Client: An aspartate on the target meets both a lysine and the backbone of my nanobody's CDR3. The target is an ATPase from a Bacteroidota bacterium, possibly just one domain: MGTIKQEHFIKAPAEDIYNALVNPFAIELWSGYPARMSEEEGSEFEIWEGDIAGRNLKFEKNRMIQQEWYFGEQEESSVVTIWLYKEKKGTRIKLEHTHVPDSEMEEMEKGWKRYYFDALKHYFEE

The starting nanobody is: DVQLVESGGGLVHPGGSLRLSCAASGRTSTLNIMGWFRQAPGKDREFVAAIHLVTGRTYYADSVQGRFTISRDNDKNSVYLQMNSLKPEDTAVYYCAAKSIVGLPISSPEGRYWGRGTQVTVSS

Computed backbone of the complex, before any changes:
């Protein structure tokens, strides 16, 4: 089990980025795939048309989301936390993804950058 | 490192039923999705059905919705496809498929482990 930590910067308000992470219609626009998502603690979600599934754990409006992501049936929950920090010219984003199975670490690290944050950045910055 | 073995194919008349099985072995602990694709002669491999191994949620191609039912038995690392009301256009080789998170939707054939396939023939 490993932990992934990344930091990204997007030239958009934190409020807009937060909405893009919790609104299923926005998720489809930036990810390119249907999503099931709600801003409700305990709710299950899907993104990438079911490729990624999990459960929402906590929300701090415009500042943080926290989710469990499923990697088969594991003894310990894999937890994603995304923090948004307002800055003068945009938003700094910090990712922490704990309890990632060792066999998944390399692809998950690349996927966060390539399929998630690069797509989100493109959506806001063109 | 994941092996998938299908069974249950055969010949059946239109309107009939078959039940396919797929057993997974090897490094199965991080698999999220198991399901079925099919390939008719001269056509591309197409998505049929899938089940999420953690949530139990099911997914179906429009062409089989209401006629096919996918189910799982996690104790046996197996999934089953009950195919009812079979039509000649369901004739194909049916492949079991499995994946973890790969950054591609459930309907994409890429990034999968595959079985060898089992023939289903629906003929009058």
């Amino acid at each position: 089990m490993g932990t992934i930590k990344q930091e990204h910067f997007i030239k958009a308000p934190a409020e807009d980025i937060y909405n893009a992470l919790v609104n299923p219609f926005a998720i489809e626009l930036w990810s390119g795939y249907p999503a099931r998502m709600s801003e409700e603690e305990g709710s299950e979600f899907e993104i990438w048309e079911g490729d990624i599934a999990g459960r929402n754990l906590k929300f701090e409006k415009n500042r943080m989301i926290q989710q469990e992501w499923y990697f088969g049936e594991q003894e310990e929950s894999s937890v994603v936390t995304i923090w948004l920090y307002k800055e003068k010219k945009g938003t700094r984003i910090k990712l922490e993804h704990t309890h990632v199975p060792d066999s998944e670490m390399e692809e998950m690290e690349k996927g966060w950058k390539r399929y998630y944050f690069d797509a989100l950045k493109h959506y806001f910055e063109e | 490192d994941v092996q998938l073995v299908e069974s249950g194919g055969g010949l059946v008349h239109p309107g009939g039923s078959l039940r396919l099985s797929c057993a997974a072995s090897g490094r199965t602990s991080t698999l999220n999705i198991m399901g079925w694709f099919r390939q008719a002669p001269g056509k591309d491999r197409e998505f049929v059905a899938a089940i999420h191994l953690v949530t139990g949620r099911t997914y179906y191609a429009d062409s089989v919705q209401g006629r096919f039912t996918i189910s799982r038995d996690n104790d046996k690392n197996s999934v089953y496809l009950q195919m009812n009301s079979l039509k000649p256009e369901d004739t194909a080789v049916y492949y079991c498929a499995a994946k973890s998170i790969v950054g591609l939707p459930i309907s994409s054939p890429e990034g999968r482990y595959w079985g060898r396939g089992t023939q289903v023939t629906v003929s009058s």

Consultant: That is target D51, numbering each chain sequentially rather than by an antibody scheme. All structures and binding effects here are computed, not measured. Each design is compared with the template, the best nanobody so far.

Client: In CDR3, what about I to L at position 101 with L to I at position 104? I101 rests against target I52, F71 and M108, while L104 grazes W48 and D51.

Consultant: The design ranks far worse. L101 keeps those partners and adds target W69, and I104 reaches D51 and Y115, but binder V102 loses its backbone hydrogen bond to D51. The loop may shift unfavorably, though neither replacement is isolated.

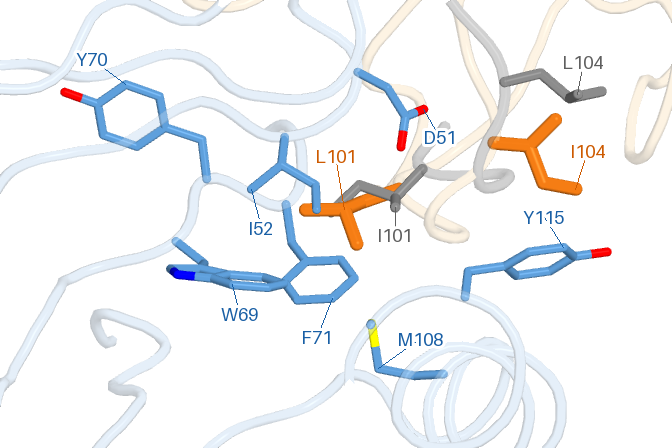
I to L at position 101 and L to I at position 104, near target I52, F71 and Y115, with old side chains gray, new ones orange and target residues blue. Only one of the repeated predictions is pictured each time, with dashes for its possible hydrogen bonds; the text goes by what most predictions agree on, which may be fewer bonds.

Client: And T to R at position 55, in CDR2? The threonine lies against target Y70.

Consultant: Predicted affinity falls sharply. The arginine keeps Y70 and forms salt bridges with target E44 and E46, so the contacts don't explain the loss.

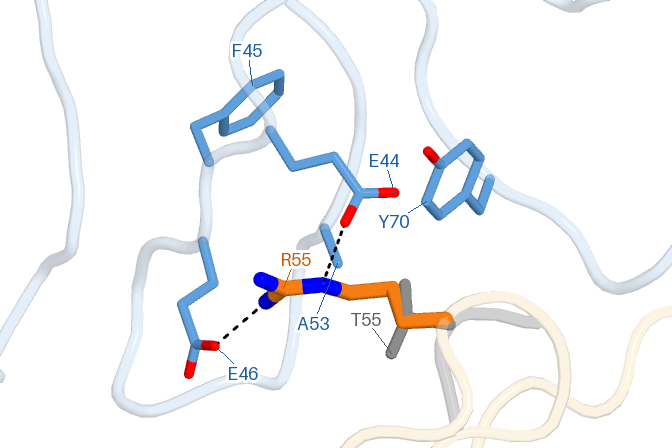
T to R at position 55, with target E44, E46 and Y70.

Client: Next door, V54 touches target Y70 and G72. What does V to W at position 54 do?

Consultant: It is predicted to bind far worse, with no reliable placement on the target. Tryptophan may be too bulky here.

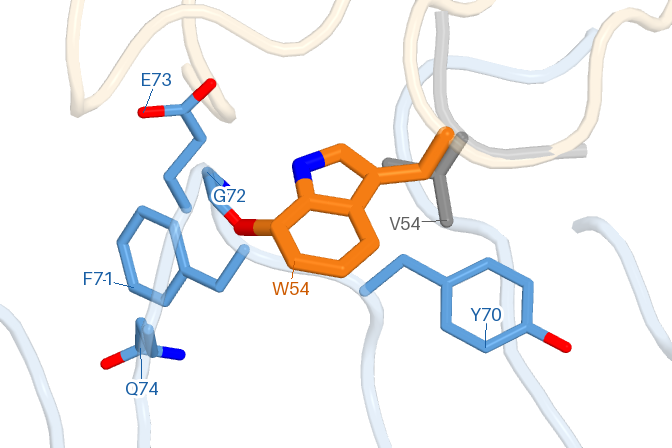
V to W at position 54, with target Y70, G72 and E73.

Client: What about V to T at position 102, whose backbone hydrogen-bonds to target D51?

Consultant: The predicted effect is positive, and this becomes the template. Threonine keeps the backbone bond and adds a side-chain bond to D51. It probably helps by offering the carboxylate a hydroxyl while retaining valine's shape.

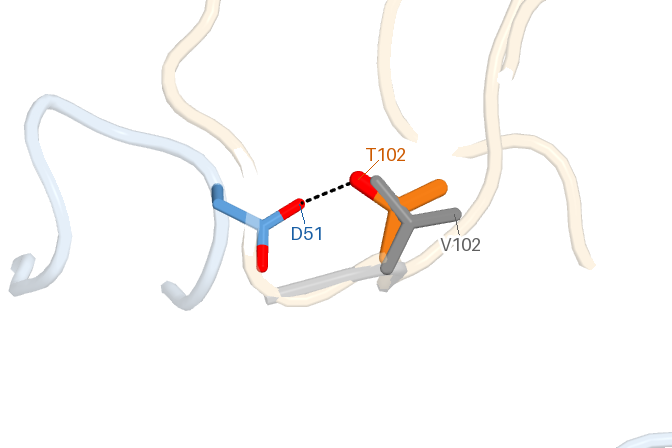
V to T at position 102, with target D51.

Client: G103 also bonds to target D51 through its backbone. How does G to E at position 103 fare?

Consultant: It ranks about the same, so the template stays. The bond survives, and glutamate reaches target E107, G111 and Y115. Repulsion from E107 may cancel the added packing.

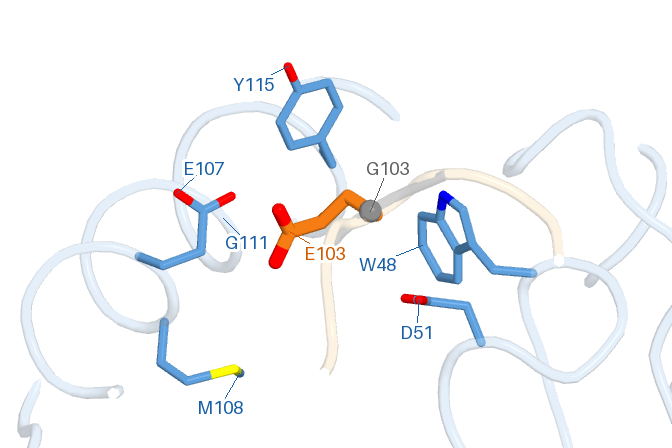
G to E at position 103, with target D51, E107, G111 and Y115.

Client: And S to D at position 100? In the template, the serine only brushes target D51 and E104.

Consultant: Predicted affinity falls. The aspartate sits against target E104, and the two negative charges likely repel.

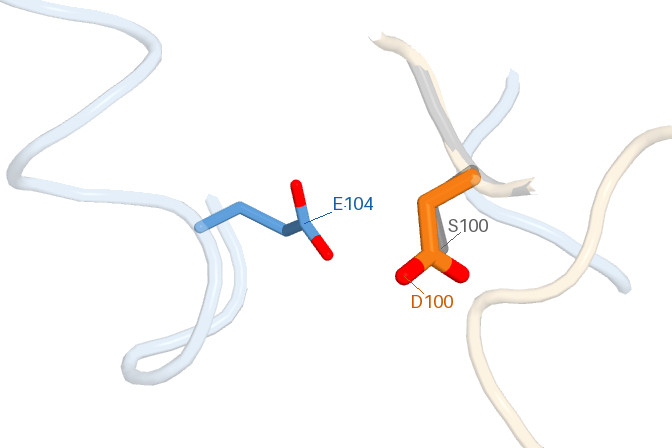
S to D at position 100, with target E104.

Client: Farther along CDR3, I106 leans on target E49 and G50. What about I to P at position 106?

Consultant: The predicted effect is roughly neutral, and isoleucine stays. Proline touches only G50, and binder S107 loses its hydrogen bond to E49, suggesting that these E49 contacts contribute little.

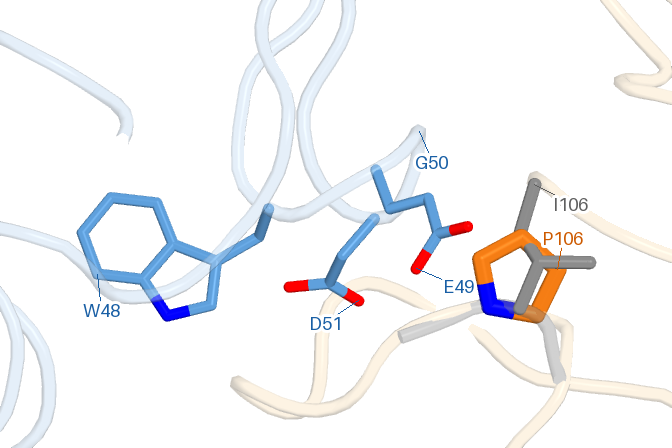
I to P at position 106, with target E49 and G50.

Client: Suppose we pair I to E at position 101 with L to S at position 104. These remove the isoleucine against target I52, F71 and M108, and the leucine near W48 and D51.

Consultant: That design ranks far worse, and its pose is uncertain. Burying a charge in a hydrophobic patch is a plausible cause, but the serine could contribute too.

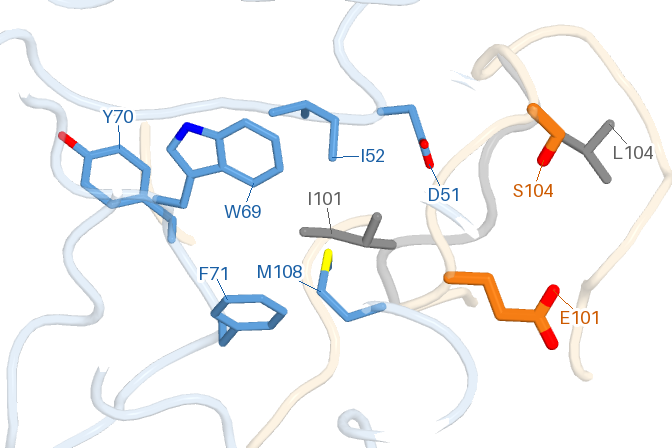
I to E at position 101 and L to S at position 104, with target I52, F71 and M108.

Client: What about I to S at position 33 with Y to L at position 59? I33, in CDR1, skims target G50. Y59, in CDR2, lies against target E46 and hydrogen-bonds to it.

Consultant: The pair is predicted to bind worse. S33 has no consistent target contact, and L59 touches E49 instead of E46. Losing the tyrosine's bond may matter, though the replacements cannot be separated.

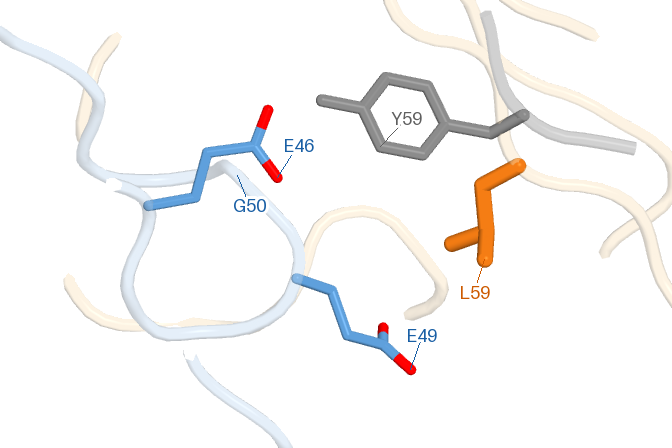
Y to L at position 59, with target E46, E49 and G50.

Client: And V to K at position 54 with Y to F at position 59? The old residues meet target Y70 and G72, and E46, respectively.

Consultant: The predicted effect is strongly negative. K54 keeps Y70 but loses G72, while F59, lacking a hydroxyl, leaves E46 for G50. Binder N74 also loses its bond to target E73. Either replacement could be responsible.

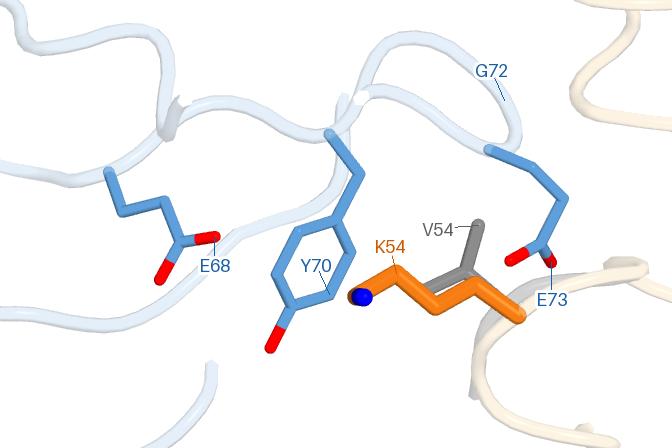
V to K at position 54, with target Y70, G72 and E73.

Client: How about L to R at position 53 with I to D at position 106? L53 in CDR2 hardly reaches target E73, and I106 rests on E49 and G50.

Consultant: Predicted affinity falls steeply, and no dependable pose emerges. Aspartate might be repelled by target E49 and D51, but the arginine's share is unknown.

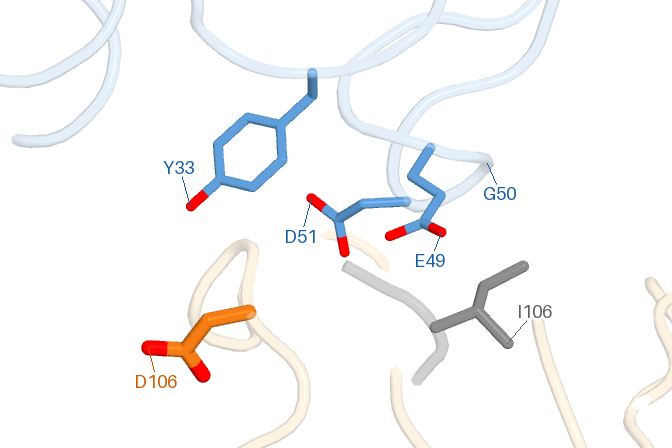
I to D at position 106, laid onto the template's pose, with target E49, G50 and D51.

Client: Consider I to V at position 33 with L to H at position 104. Both old residues make only glancing contact, I33 with target G50 and L104 with W48 and D51.

Consultant: This ranks better, and both replacements join T102 in the template. V33 still skims G50, and H104 grazes D51 and Y115. Binder I106 trades packing on target E49 for a backbone-to-backbone bond with it, while binder S107 loses its E49 bond. These contacts offer no clear explanation, and neither replacement alone can take credit.

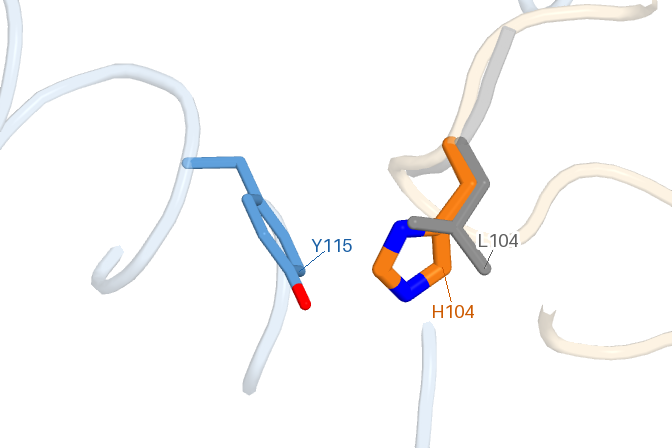
L to H at position 104, with target Y115.

Client: What about Y to D at position 59 alone, where the tyrosine bonds to target E46?

Consultant: It is predicted to bind worse. Aspartate makes no lasting target contact. All three replacements here lose the E46 bond, which suggests that tyrosine's reach and hydroxyl matter.

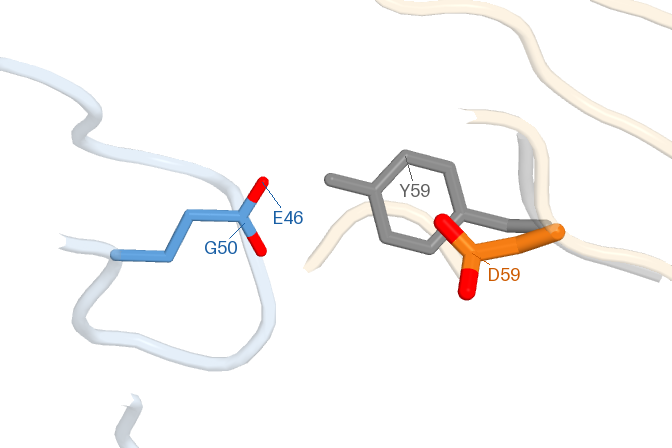
Y to D at position 59, with target E46 and G50.

Client: And G to F at position 103? The glycine offers its backbone bond to target D51.

Consultant: Predicted affinity rises, making this the template. F103 keeps that bond, adds a backbone bond to target W48, and nestles among W48, I52, W69, M108, G111, Y115 and Y116. Binder H104 now presses against Y115 too. The ring probably fills a hydrophobic pocket that glycine leaves empty and charged glutamate suits less well.

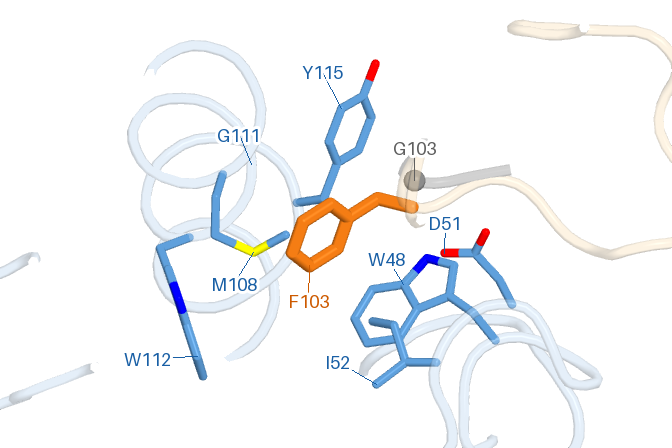
G to F at position 103, with target W48, I52, M108 and Y115.

Client: What does V to E at position 54 do to the valine's fit against target Y70 and G72?

Consultant: The design ranks worse. Glutamate, like lysine, keeps Y70 but loses G72. Taken with tryptophan, this suggests a spot suited to a compact, nonpolar side chain.

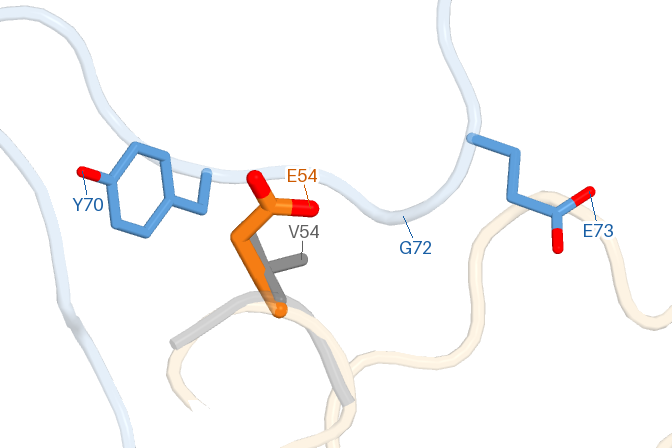
V to E at position 54, with target Y70, G72 and E73.

Client: And N to I at position 32 with P to H at position 105? N32 in CDR1 hydrogen-bonds to the backbone of target Y70 and G72, while P105 sits against Y33 and E49.

Consultant: The pair is predicted to bind far worse. I32 touches target D51 and F71, but its side chain cannot hydrogen-bond. H105 bonds to Y33 and leaves E49, and binder S29, F103 and S107 each lose a hydrogen bond. Losing asparagine's anchoring or proline's rigidity could unsettle the loops.

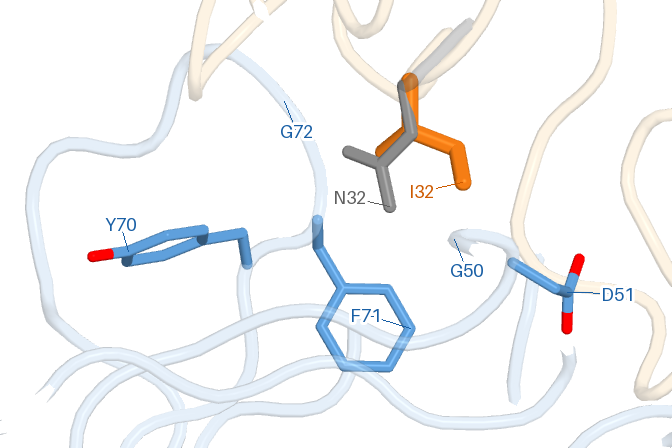
N to I at position 32, with target D51, Y70, F71 and G72.

Client: Which design is best overall?

Consultant: The template carrying V33, T102, F103 and H104. It ranks far better than the start, and its modelled interface is confident: DVQLVESGGGLVHPGGSLRLSCAASGRTSTLNVMGWFRQAPGKDREFVAAIHLVTGRTYYADSVQGRFTISRDNDKNSVYLQMNSLKPEDTAVYYCAAKSITFHPISSPEGRYWGRGTQVTVSS

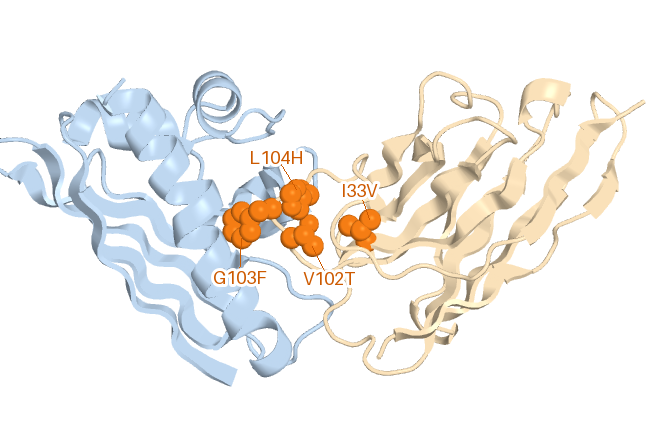
The whole final complex, target pale blue and binder pale orange, with side chains that differ from the start as orange spheres.

Client: So what does this target want from a binder?

Consultant: The predictions favor a CDR3 that surrounds target D51, with a salt bridge from K99, a hydroxyl at 102 and backbone bonds from 102 and 103. Alongside, they favor an aromatic ring at 103 in the pocket lined by target W48, M108 and Y115. Elsewhere on the binder, they favor compact V54 and T55 against target Y70, and Y59 reaching target E46. Keeping I101, N32 and P105 looks prudent, and V33 with H104 looks helpful, though evidence for these comes only from pairs.

They disfavor acidic side chains at binder positions 54, 59 and 100, tryptophan at 54 and arginine at 55. Although the site is acidic, no design that adds lysine or arginine is predicted to bind better.